# A nanobody interface with a bacterial four-helix bundle protein

## The starting design

The starting design was a nanobody (VHH) that sat against the helices and adjoining loops of a bacterial four-helix bundle protein, using all three of its complementarity-determining regions (CDRs). All structures and effects on binding described here were computed, not measured.

Target sequence: MAKIERFEDLEVWQTSMKLCADIYKITNSELFSKDFGLKDQIRRSAVSVPSNISEGYERDSKRQFMYFLVIAKGSCGELRTQLKIARELNYIEEFVFSEINNQCVSTSKQLKGFINYLSTYKDKK

Starting nanobody sequence: QLQLVESGGGLVQAGGSMRLSCAASRNAKVEFMGWHRQAPGKQRELVAKIGGKWIEYADSVKGRFTISRDNTKNTVYLQMNSLKVEDTAVYYCAALAGSDGELYWGQGTQVTVSS

Predicted starting complex, target first:
């Protein structure tokens, strides 16, 4: 098992980095790359996920970490929506969409689990 | 699926010490681990948890209990010192699995503190 001494050791960070790379790859396709607006937006959403995880981890407070994890989870939602738009426009094949959409859902579940477990017994859920 | 194996419970006199251990499955990535307890007729409550660089204790055990983690063994420990009759409970290990974001529980181990 890997040690958790820095944000790079977090599985959710590693998963979100791979997700980000996959988004950059599919947005270089012939049709997708020509939609500069959607390409730019979806890449920003993808980068935001691991960026907020790392920023939250570097804060000295559990509450700050939770705050940034919530932002990262919101970015997952934006990313999923933008993927669905790209699918509707036939920029990506259904198989590719399904694989990346499943990665987004998985990342969101991991973030939710972290947020929930970071809550103390004294805090209302 | 993540499996948690607890050990170390038993009977101890007030003022004594006891150490609980909980090992998680070797191939599991575990982000957070902790201990909860449930006394007869009471709700399950947090005792201590550890994750990343954060450690948290319930107020009732602060200064007496210490949670620690051995990442090479994927194991969390609860060192319980200056035990009180009020610490009598079933102690449950909990762990958050990184791969699915689900919270997993051990079967529990009884700790009984006699006066």

Residues are numbered sequentially along each chain, not by an antibody scheme. CDR1 and CDR3 lay over target E11 and the helical surface from Q110 to L118. CDR2 reached from target Y117 to a patch formed by Y57, S61, K62 and F65, while the framework touched the target's N-terminus. Each step made one replacement in the incumbent, the best design up to that point.

## CDR3 and CDR2 contacts

Step 1 made the replacement G101L in CDR3, where the glycine only grazed target K109, Q110 and G113. The model indicated that G101L weakened the interface. The variant could not be placed reliably, possibly because a leucine had no room so close to the helix.

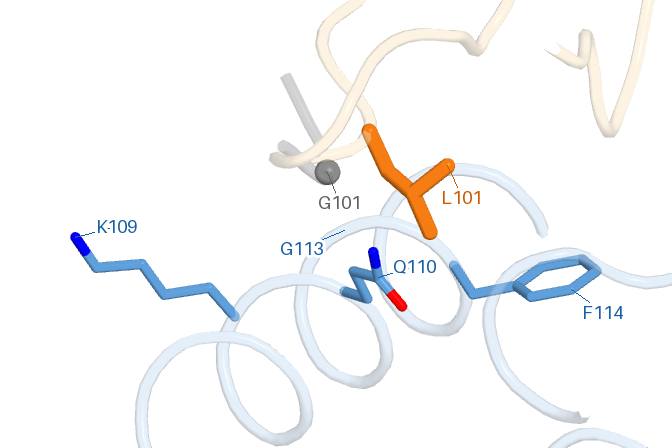
G101L beside target K109, Q110, G113 and F114, with the old residue in gray, the new side chain in orange and target residues in blue. The close-ups each come from a single predicted structure, whose polar contacts are dashed; the text goes by what most predictions agree on, which may be fewer bonds.

Step 2 introduced K53F in CDR2. The lysine rested against target Y57 and hydrogen-bonded to its backbone. With K53F, the predicted affinity fell, and no dependable binding geometry emerged. A phenyl ring cannot donate that hydrogen bond, which may explain the loss.

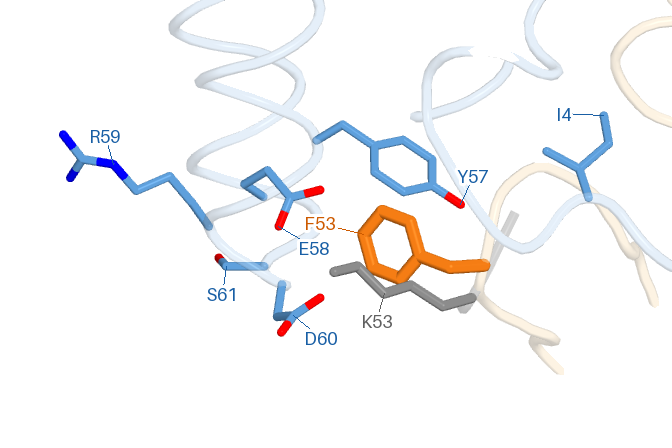
K53F near target I4 and the stretch from Y57 to S61.

Step 3 tested G101A, at the glycine that skimmed target K109, Q110 and G113. The variant was expected to bind more weakly than the incumbent, and its placement was uncertain. Since even a methyl group was unfavorable, the position probably needed either glycine's small size or its backbone freedom.

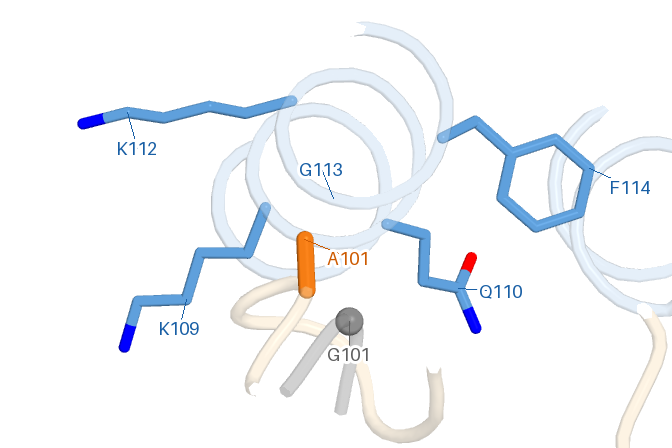
G101A, overlaid on the earlier design's pose, beside target K109, Q110 and G113.

Step 4 made E56D in CDR2, shortening a glutamate that formed a salt bridge with target K62. Set against the incumbent, its computed affinity came out about even, and the replacement was not kept. The aspartate preserved the salt bridge, suggesting that either length could reach the lysine. Elsewhere, the backbone of binder S99 gained a hydrogen bond to target Q110, and binder W54 lost its packing against target Y57.

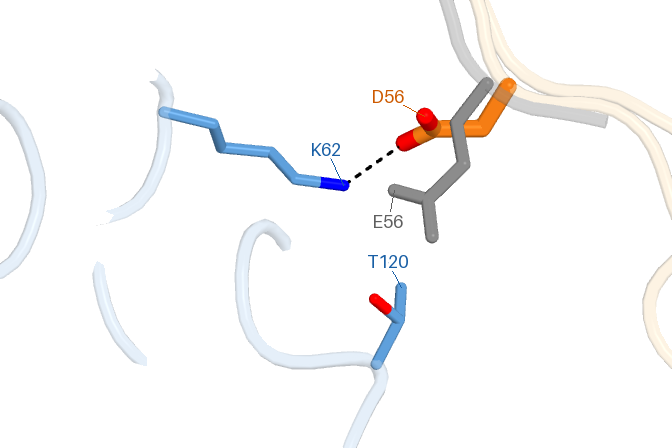
E56D with target K62 and T120.

Step 5 introduced W54P in CDR2, where the tryptophan lay across target Y57, S61, K62 and F65. In the model, W54P weakened the interface and left the complex poorly defined. Proline removes a broad aromatic surface and constrains the backbone, and either effect could have contributed.

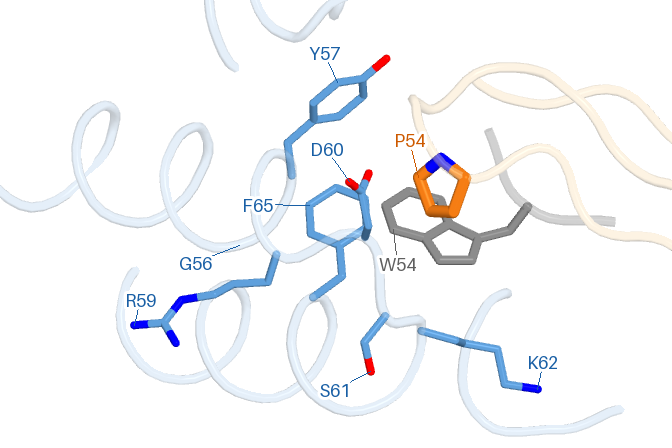
W54P facing target Y57, S61, K62 and F65.

Step 6 applied E56S to the salt-bridge partner of target K62. With serine there, the modelled affinity dropped. No reliable arrangement was found, but a short, neutral side chain would presumably be a poor substitute in an ion pair.

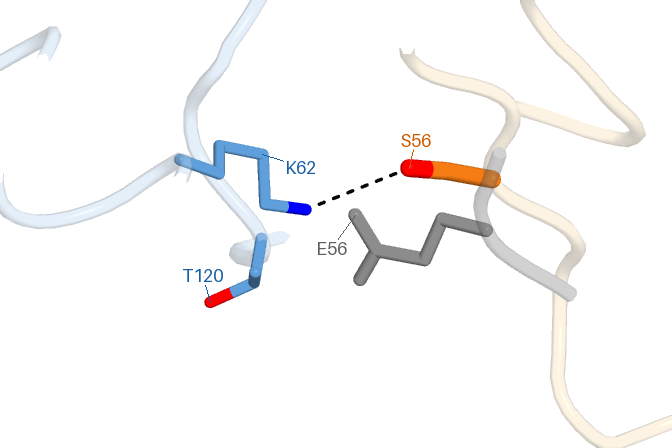
E56S beside target K62 and T120.

## Around target E11 and K62

Step 7 reversed a charge in CDR1 with E31K. The glutamate contacted target F114 and hydrogen-bonded to the backbone of target E11, close to that residue's own negative charge. The variant was predicted to bind less strongly than the incumbent, and its position on the target was unresolved. Relieving the apparent repulsion was not enough, perhaps because the glutamate's existing contacts were worth more.

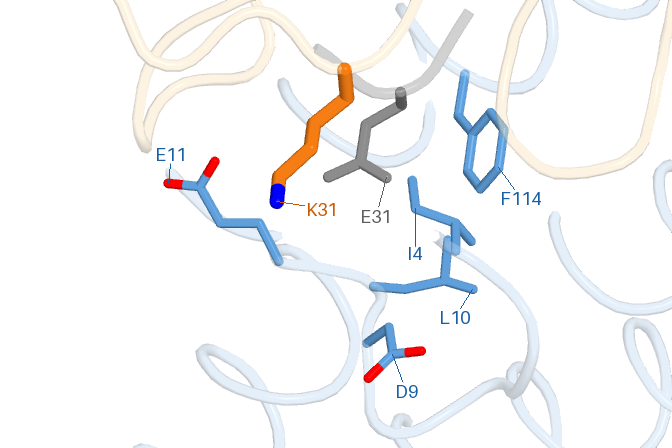
E31K among target I4, D9, L10, E11 and F114.

Step 8 tested E56L, placing a hydrophobic residue where glutamate had paired with target K62. Its predicted affinity came out behind the incumbent's, without a trustworthy structure. The likely cost was that leucine offers nothing to a lysine's charged tip.

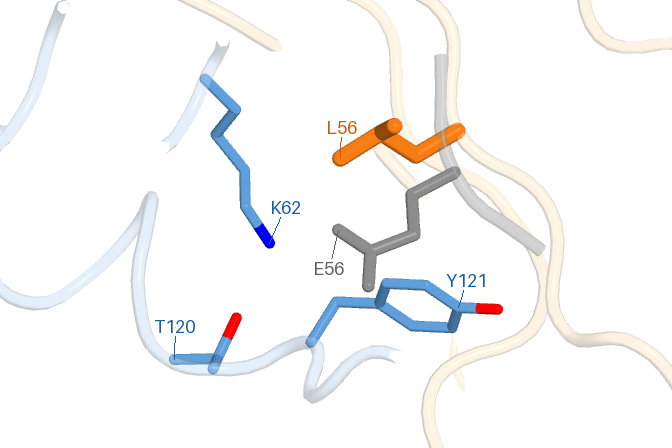
E56L near target K62, T120 and Y121.

Step 9 made E56Q, exchanging the carboxylate opposite target K62 for an amide. The model reported a weaker interface and no settled binding mode. Glutamine is nearly the size of glutamate, so this result, together with those for aspartate, serine and leucine, pointed to negative charge as the property that mattered.

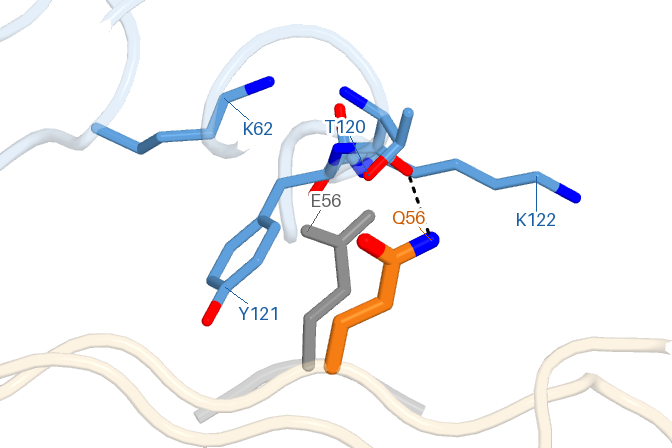
E56Q with target K62, T120, Y121 and K122.

Step 10 introduced S99R in CDR3, where the serine's backbone hydrogen-bonded to target E11. Binding was expected to be roughly on par with the incumbent, which stayed in place. The arginine formed a salt bridge with target E11, and its backbone bonded to target Q110. The new ion pair may have only repaid the cost of desolvating and ordering a long side chain.

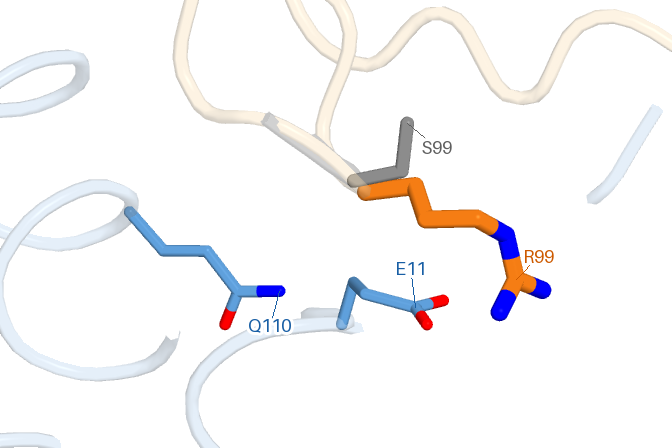
S99R with target E11 and Q110.

## CDR2 against the Y57 patch

Step 11 applied W54R to the tryptophan covering target Y57, S61, K62 and F65. The computed affinity trailed that of the incumbent, and the new contacts could not be assigned. Arginine would bring a positive charge near target K62, but loss of the indole's packing was the simpler explanation for both this variant and W54P.

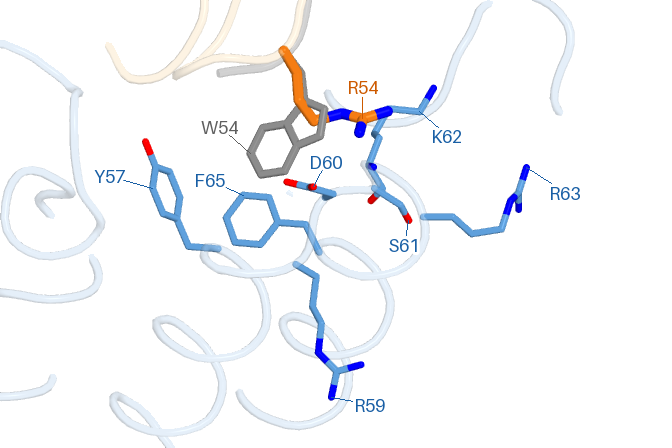
W54R, superimposed on the earlier design's pose, near target Y57, S61, K62 and F65.

Step 12 made K53S, trimming the lysine that lay along target Y57 and bonded to its backbone. According to the model, K53S weakened the interface, and no clear orientation resulted. Neither serine nor phenylalanine combines a long aliphatic stem with a terminal hydrogen-bond donor, which this site appeared to prefer.

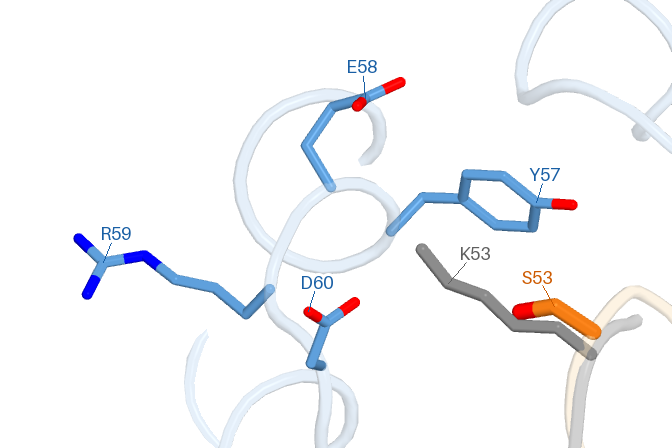
K53S beside target Y57, E58, R59 and D60.

## The Y117 helix and the target's N-terminal region

Step 13 introduced F32G in CDR1 of the incumbent, still the starting design. The phenylalanine pressed against target F114, Y117 and L118. With F32G, the predicted affinity rose sharply, and the variant became the incumbent. The glycine scarcely reached target Y117, but the nanobody shifted: the backbones of binder M33 and I50 gained hydrogen bonds to target Y117, and the backbone of binder K53 gained one to target Y57. Despite its own contacts, the ring had probably propped the surfaces apart and prevented these bonds.

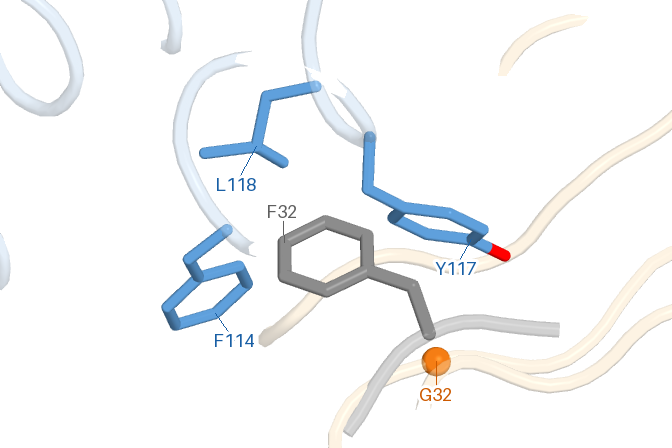
F32G opposite target F114, Y117 and L118.

Step 14 added I55V to the F32G design, at a CDR2 position with no persistent target contact. The variant was predicted to bind about as well as the incumbent and was not retained. The valine touched target M1, binder G52 made a backbone-to-backbone hydrogen bond with target I4, and binder K53 met target K3. These added contacts did not explain the unchanged result.

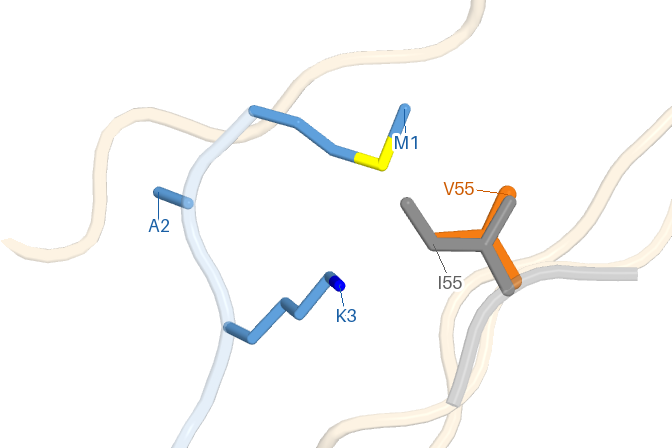
I55V near target M1, A2 and K3.

Step 15 tested K29R in CDR1, where the lysine now hydrogen-bonded to target Q14. The modelled affinity came out about level with the incumbent's, so lysine stayed. The arginine kept that bond, lay against target E11 and bonded to the backbone of target D9. Either long, basic side chain seemed adequate here.

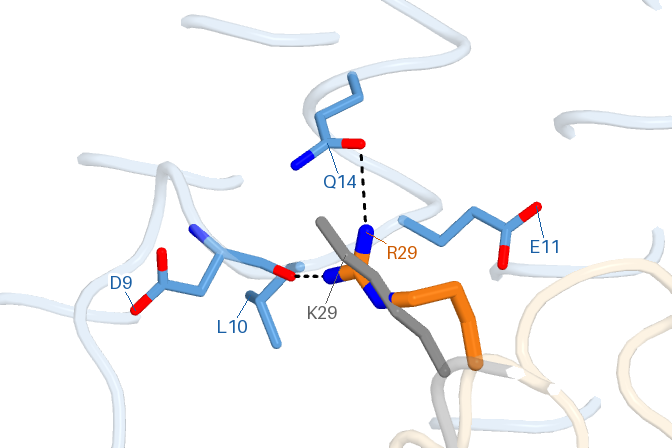
K29R with target D9, L10, E11 and Q14.

Step 16 made K49T in CDR2. The lysine ran alongside target Y117 and hydrogen-bonded to the target backbone at Y117 and S119. The model indicated that K49T greatly weakened the interface. The threonine made a hydrogen bond to target Y117, but the lysine's packing and its bonds to the backbone were gone, as was the bond from the backbone of binder K53 to target Y57. Lysine's reach and charge probably suited the carbonyls exposed at the end of the helix.

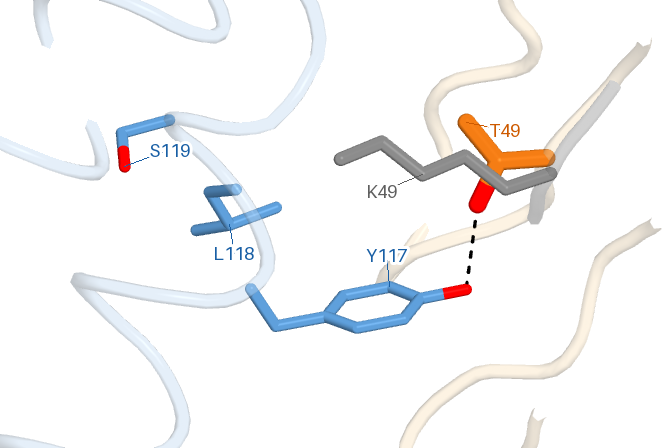
K49T beside target Y117, L118 and S119.

Step 17 introduced L96W in CDR3, where the leucine sat on target G113, F114 and Y117. With L96W, the computed affinity declined. The tryptophan touched the same residues, but the nanobody moved. Binder K29 gained contact with target A2 and a salt bridge with target E11, and binder V30 met target M1. However, binder E31 left target F114, and the backbones of binder M33 and K53 lost their bonds to target Y117 and Y57, respectively. The larger side chain apparently undid part of the fit that followed F32G.

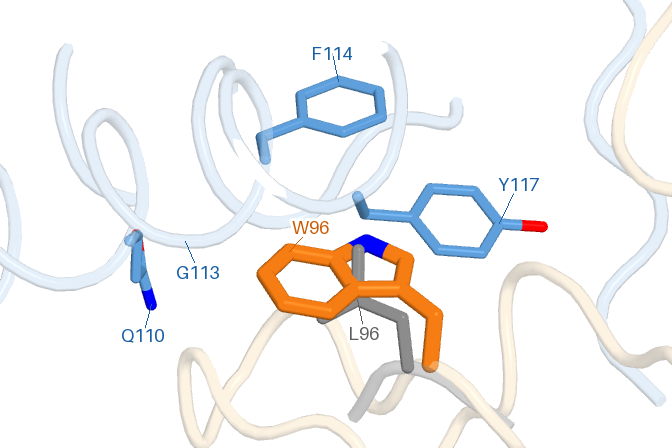
L96W against target Q110, G113, F114 and Y117.

Step 18 made I50W in CDR2, where the isoleucine engaged target Y117 through a backbone hydrogen bond. The variant was expected to bind more strongly than the incumbent and took its place. The tryptophan kept the bond and added packing against target I4. It probably helped by reaching a hydrophobic side chain that isoleucine had left unused.

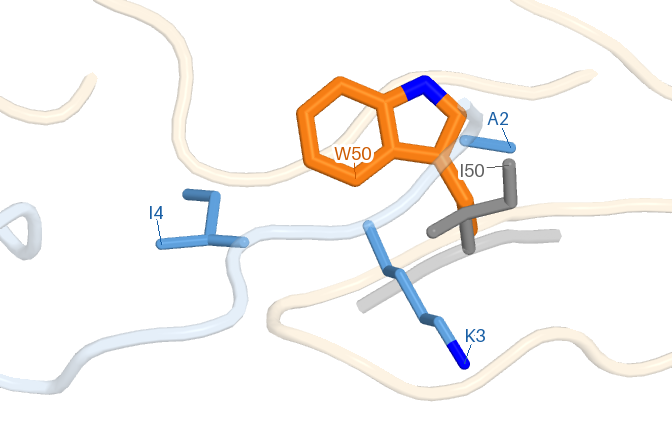
I50W with target A2, K3 and I4.

## The assembled interface

The best design carried F32G and I50W. Its interface was modelled with confidence, and it was predicted to bind far better than the starting design.

Final nanobody sequence: QLQLVESGGGLVQAGGSMRLSCAASRNAKVEGMGWHRQAPGKQRELVAKWGGKWIEYADSVKGRFTISRDNTKNTVYLQMNSLKVEDTAVYYCAALAGSDGELYWGQGTQVTVSS

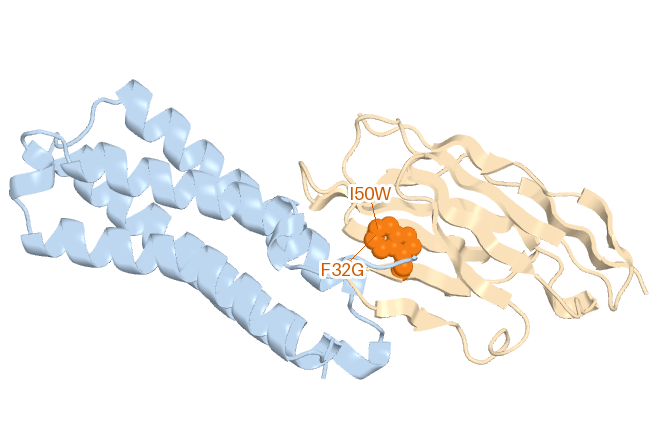
The whole final complex, with the target in pale blue, the binder in pale orange and the side chains that differ from the start as orange spheres.

The predictions favored a binder seated closely around target Y117. On the binder, that meant glycine at position 32, which apparently let the M33 and W50 backbones reach the tyrosine, lysine at 49 for the end of the helix, and leucine at 96 for its face. Tryptophan at binder position 50 extended the packing to target I4. At the neighboring patch, the predictions favored the broad aromatic ring of binder W54, an acid at position 56 opposite target K62, and binder K53, which in the final design both held target Y57 and formed a salt bridge with target D60.

They disfavored bulky aromatics at binder positions 32 and 96, a side chain at 101, charge reversal at 31, a neutral residue at 56, and the loss of K49, K53 or W54. Extra contacts from replacements at binder positions 29, 55 and 99 brought no clear predicted gain, which suggests that a close fit around target Y117 mattered more than additional contacts elsewhere.